A nanobody against an actinomycete toxin, swap by swap

The starting design was a 113-residue nanobody (VHH), modelled with its CDR2 and neighboring framework lying against a toxin from Actinomycetes.

Target: MEVKDSALKHGVRPEDIRHALVNVIIVHFFDDYRMVVGPARDGSLLEVAVNRSSEVIHAMPVRPKFLRRK

Starting nanobody: EVQLVESGGGVVQPGGSLRLSCVASRIIVSENVMAWYRQTPGNQRDWLATIIPSGRTAYADSVKGRFTVSRDNAKNTVYLQMNSLRPEDTALYYCRDLDGNYWGQGTLVTVSS

Folding the sequences together gives this model.
């Protein structure tokens, strides 16, 4: 899985991105990508955007909107 | 202020089971991201399991299939059911509210033959 430079802009390390993608909690589906919520190695939650080509395009500490359920 | 109080630790033989409890005050466990960690002397705290408000969970590879995080909303309590315990599971176990970054005092689990 390739991690694009855009995904590294918020200081999330590739190792923590990988950890979150292996330990998925929630997936939100959008037209061109999915937003994956999962833990970094220290257990803090990340949001990780993955496009249709399975490239990681965005990663940062999870925003609350991706944790809500209705 | 927010308090998280862990209990249920003790001494158990390899292969045994324990159930840890974390009773919360001043937060509602079903509305917060709650997690379990453990720590051995000289090491950082290791993440083990998380439960989010929807009830979805995730587990570290080292405990997957052996440990289960759950909660009882009426008692405002989070649980960690630990099965098939091994000597390497010996540690101080912590409950954490990830939203507020609050920690409990820890409860000791010792697995020895």

All structures and binding outcomes here were computed, not measured. Numbering runs sequentially along each chain, not by an antibody scheme.

In CDR2, Thr50, Ile52, Arg56 and Ala58 gathered around the toxin's Ile25, a hydrophobic strand residue. Arg56 also hydrogen-bonded to that residue's backbone and touched toxin Ile26, while Ser54 met toxin Arg69. Framework Trp47 lay against toxin His19, Asn23, Pro39 and Gly43, and framework Tyr37 hydrogen-bonded to the backbone of toxin Asp42. Val33 in CDR1 touched toxin Leu45, and Leu98 in CDR3 touched toxin Ser44. Every swap below was made in the nanobody, on the best design so far, called the reference.

1. What I52F did to predicted binding was weaken it sharply. Ile52 had rested on toxin Ile25, and with phenylalanine the nanobody could no longer be placed reliably. The rigid ring may have been too bulky for that spot.

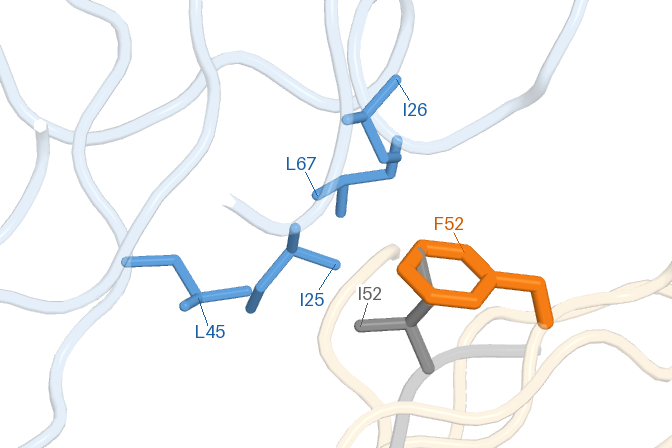
I52F near toxin Ile25, Ile26, Leu45 and Leu67, with the old side chain gray, the new one orange and toxin residues blue. These views use one predicted model apiece and draw its polar contacts as dashes; the text goes by what most predictions agree on, which may be fewer bonds.

2. Given I52T, the model expected greatly diminished binding. No dependable pose emerged. Threonine keeps isoleucine's branching but is smaller and polar, a poorer partner for toxin Ile25. Together with round 1, this suggested that both shape and hydrophobicity mattered at position 52.

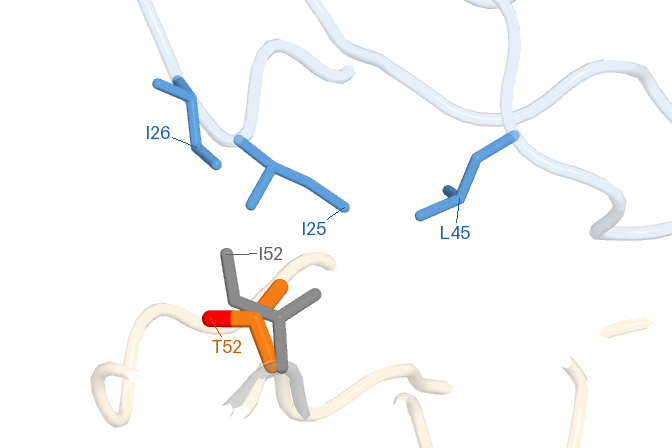
I52T beside toxin Ile25, Ile26 and Leu45.

3. G55D was evaluated for its effect on binding, and the computed call was neutral. Neither glycine nor aspartate at this CDR2 position kept contact with the toxin, and the starting design remained the reference.

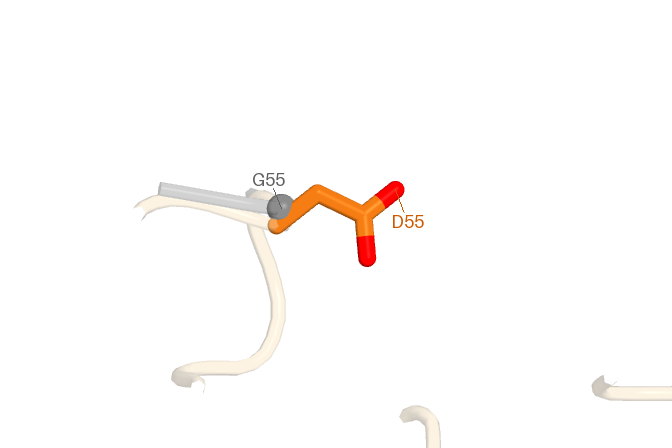
G55D, with no toxin residue close enough to draw.

4. As a variant of the reference, E31T+I52F was predicted to be a much weaker binder. Glu31 in CDR1 had made no lasting contact, whereas Ile52 had sat on toxin Ile25, and the variant's placement was uncertain. I52F had done the same alone, so little could be learned about E31T.

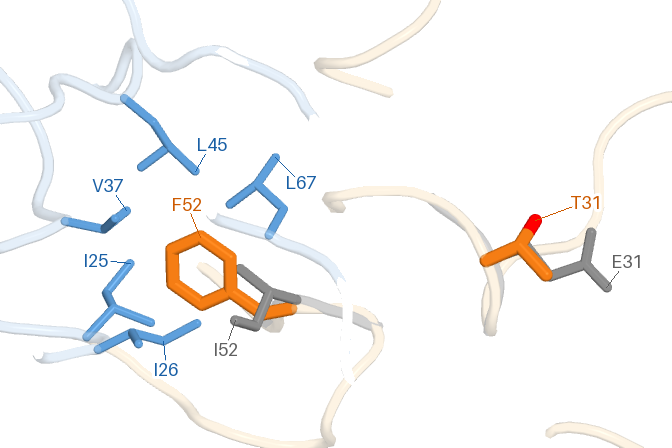
E31T+I52F laid onto the earlier design's pose, near toxin Ile25, Ile26, Val37, Leu45 and Leu67.

5. What S54A+A58M did in the model was weaken binding severely. Position 54 lost its hydroxyl beside toxin Arg69, position 58 gained a long side chain beside toxin Ile25, and no convincing complex formed. Crowding by methionine was plausible, but neither swap was tested alone.

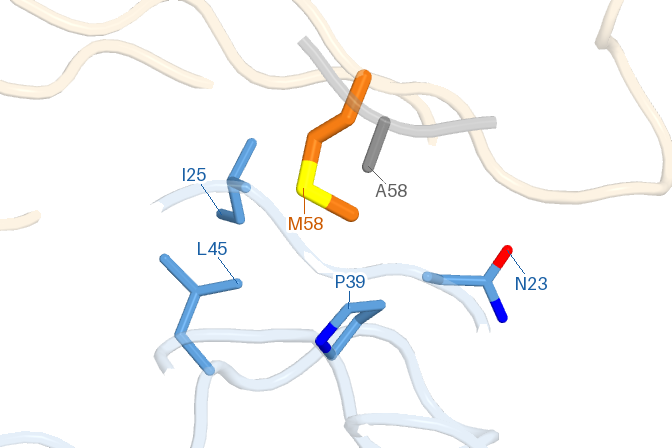
A58M among toxin Asn23, Ile25, Pro39 and Leu45.

6. Given V33I+R56W, binding was expected to fall steeply. Val33 had touched toxin Leu45, and Arg56 had lain along toxin Ile25 and Ile26 with a backbone hydrogen bond. Both swaps added bulk, and tryptophan lacks arginine's flexible reach, but without a trustworthy pose the cause stayed open.

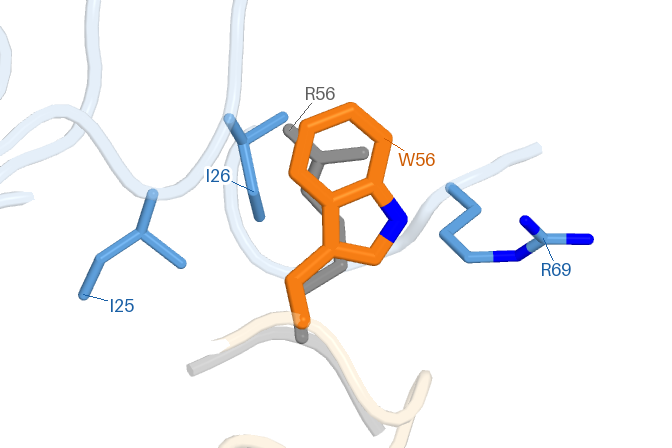
R56W near toxin Ile25, Ile26 and Arg69.

7. For R56W+Y59R, the computed call on binding was strongly unfavorable. Tyr59 in CDR2 had only grazed toxin Asn23, while Arg56 had held the toxin's strand, and again the model could not settle on a pose. R56W was the shared suspect in rounds 6 and 7, though never isolated.

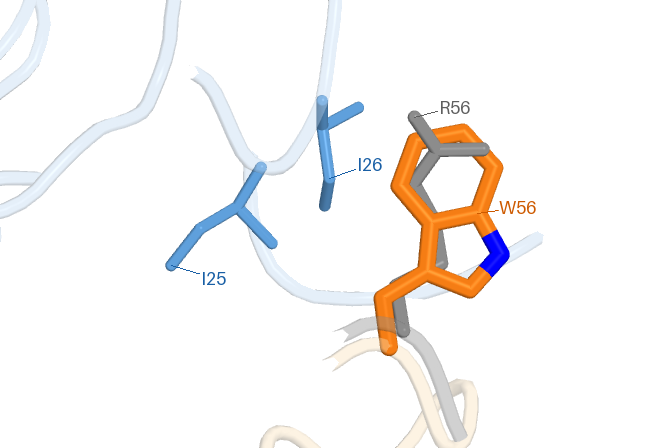
R56W beside toxin Ile25 and Ile26.

8. As a variant of the reference, S54Q+L98Q was predicted to be a stronger binder, and it became the new reference. Where serine had met only toxin Arg69, Gln54 also reached toxin Ile26, Leu67 and Arg68 and hydrogen-bonded to the Leu67 backbone. Gln98 traded leucine's contact with toxin Ser44 for a hydrogen bond to the backbone of toxin Gly43. Elsewhere, Ala58 gained toxin Pro39, and Trp47 exchanged toxin Asn23 for Asp42. Glutamine's amide on a flexible arm seemed suited to exposed backbone, although the credit could not be divided between the swaps.

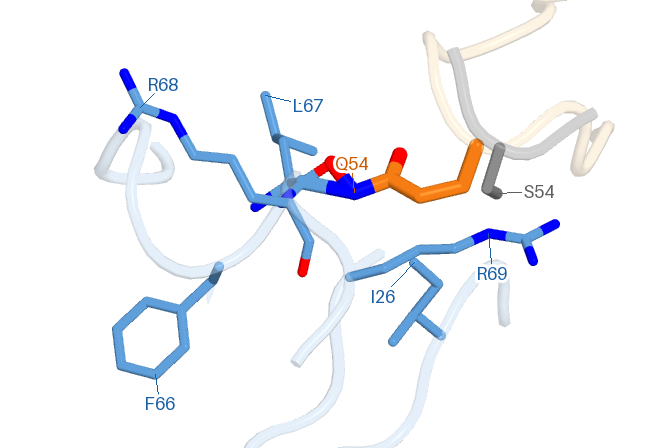
S54Q with toxin Ile26 and Phe66 through Arg69.

9. What N32S+D99S did to predicted binding was strengthen it, and both swaps were carried forward. Neither position 32 in CDR1 nor 99 in CDR3 held a steady toxin contact before or after, so the contacts did not explain the gain. Loop shape or the removal of a negative charge may have contributed.

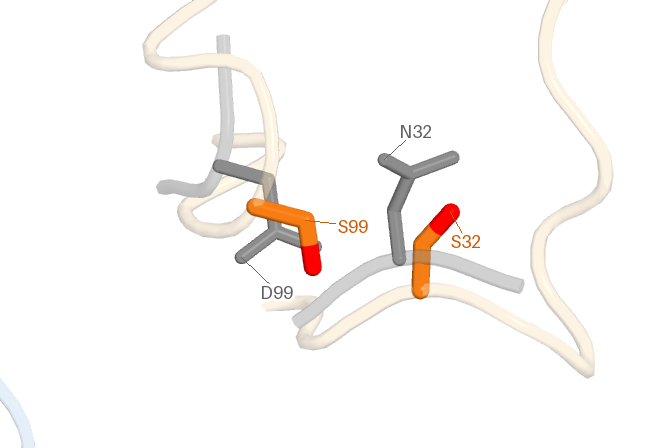
N32S+D99S, with no toxin residue near enough to show.

10. Given Q54D+Q98T, the model expected diminished binding. In the reference, Gln54 touched toxin Ile26 and Leu67 and hydrogen-bonded to the backbone of toxin Leu67 and Arg68. The shorter Asp54, whose side chain has no hydrogen to donate, instead formed a salt bridge with toxin Arg69. Thr98 lost the bond to toxin Gly43, and nanobody Pro53 lost a backbone hydrogen bond to toxin Arg69. The salt bridge apparently could not cover these losses, even with nanobody Arg71 no longer close to the like-charged Arg69.

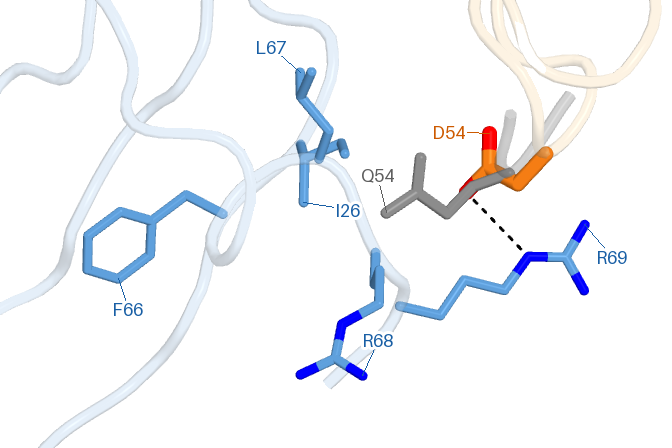
Q54D with toxin Ile26 and Phe66 through Arg69.

11. Q54N+A58F was evaluated next, and the predicted effect on binding was strongly unfavorable. Asparagine shortened the amide's reach toward toxin Leu67 and Arg68, while phenylalanine put a ring where alanine had fitted against toxin Ile25 and Pro39. No reliable pose remained. As in round 5, bulk at 58 was a likely problem, but position 54 had changed both times.

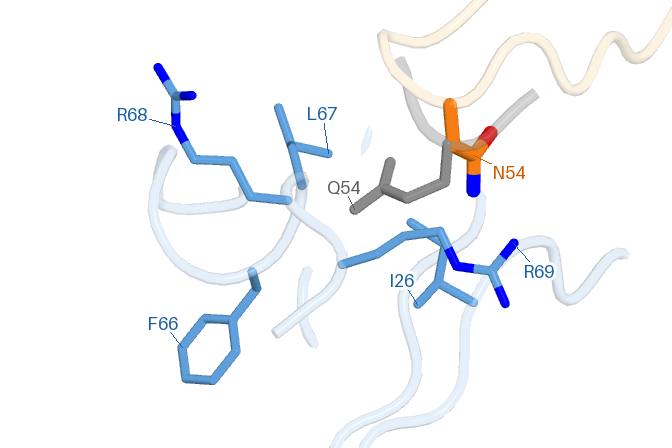
Q54N with toxin Ile26 and Phe66 through Arg69.

12. As a variant of the current reference, G55D was a stronger binder in the model, and it was kept. Asp55 itself made no steady contact, but neighboring Gln54 gained contact with toxin Arg68 and moved a hydrogen bond from the backbone of toxin Leu67 to that of Phe66. Replacing a flexible glycine may have repositioned Gln54, which would fit the neutral result in round 3, when position 54 was still serine.

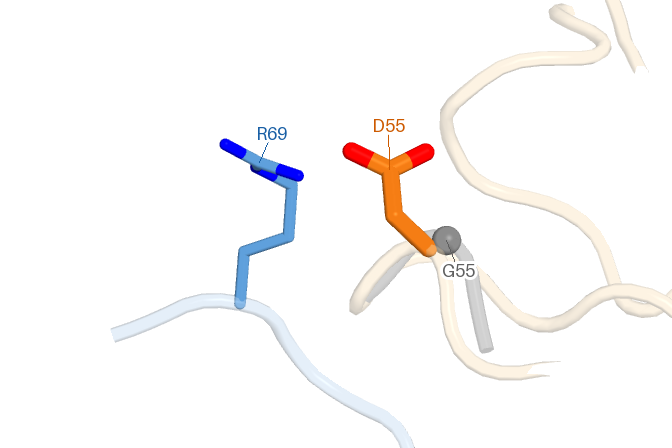
G55D with toxin Arg69.

13. What E31T+N101D did to modelled binding was weaken it drastically. Neither Glu31 nor Asn101 in CDR3 had held on to the toxin, yet the variant could not be placed with confidence. The contacts offered no explanation.

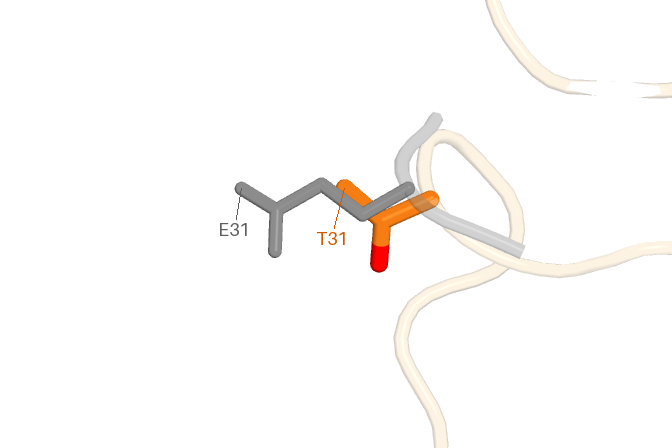
E31T, with no toxin residue within drawing range.

14. Given I28A+R96H, the model expected essentially unaltered binding, and the reference stayed. Position 28 in CDR1 and position 96 in CDR3 had no lasting toxin contact with either their old or new side chains.

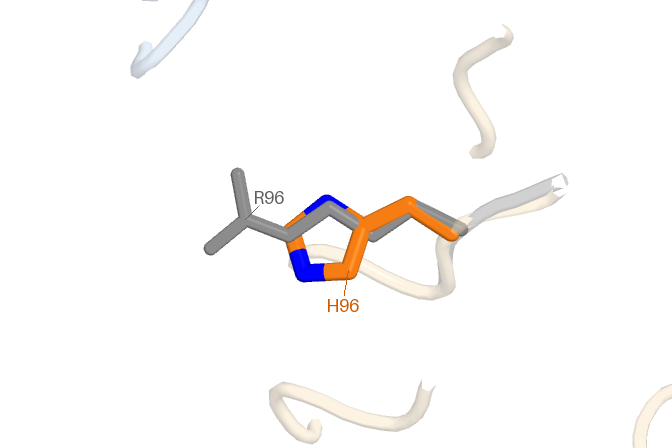
R96H, with no toxin residue close enough to appear.

15. R96H was evaluated alone, and the computed call on binding was neutral. Histidine, like arginine, found no steady partner on the toxin. This also suggested that I28A had done little in the previous round.

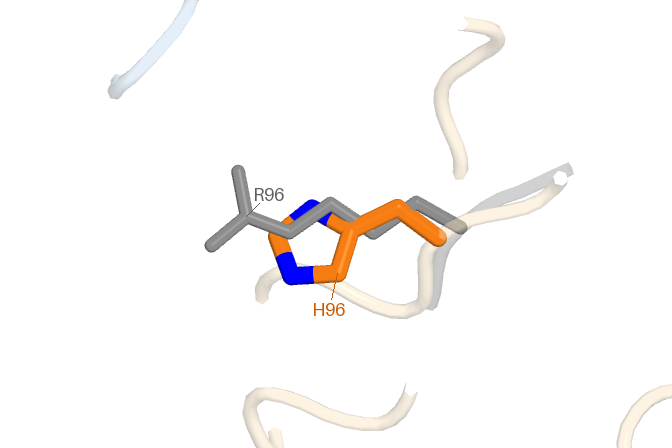
R96H, again with no toxin residue in range.

16. As a variant of the reference, R96H+G100R was predicted to bind about equally well, and it was not adopted. The pair in effect moved a positive charge along CDR3, between positions that did not engage the toxin before or after.

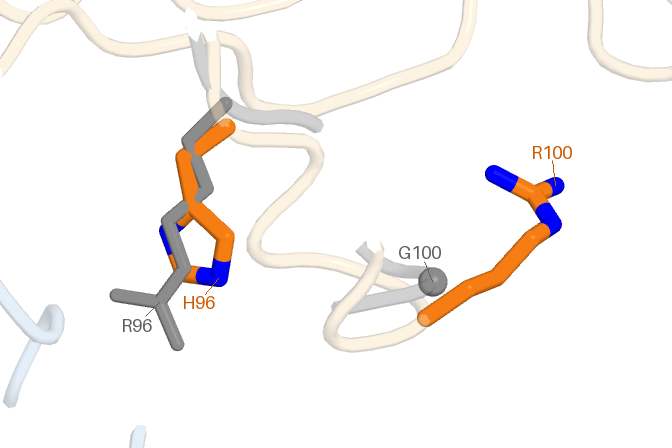
R96H+G100R, with no toxin residue near enough to draw.

The best design was the reference from round 12, carrying N32S+S54Q+G55D+L98Q+D99S. It was predicted to bind far better than the start, with a confidently modelled interface.

Final nanobody: EVQLVESGGGVVQPGGSLRLSCVASRIIVSESVMAWYRQTPGNQRDWLATIIPQDRTAYADSVKGRFTVSRDNAKNTVYLQMNSLRPEDTALYYCRDQSGNYWGQGTLVTVSS

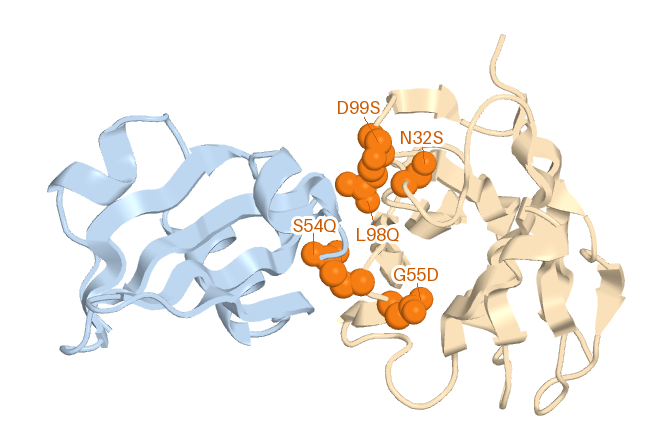
The whole final complex, with the toxin pale blue, the nanobody pale orange and side chains that differ from the start as orange spheres.

The predictions favored a close fit around the toxin's Ile25 and Ile26, supplied by nanobody Thr50, Ile52, Arg56 and Ala58. That meant a branched aliphatic side chain at 52 and probably a long, flexible one at 56 and a small one at 58. Around this core, Val33 touched toxin Leu45 and Leu67, aromatic Trp47 covered toxin His19, Pro39, Asp42 and Gly43, and Tyr37 and Lys64 hydrogen-bonded to toxin Asp42 and Asn23, respectively. Those framework positions and Thr50 were never varied.

At the edges, the predictions favored glutamines at 54 and 98, long enough to hydrogen-bond to toxin backbone, along with Asp55 in that setting and the Ser32 and Ser99 pair. They argued against phenylalanine or threonine at 52. On the less certain evidence of paired swaps, they also disfavored tryptophan at 56, bulk at 58, shorter side chains at 54 and 98, and E31T+N101D.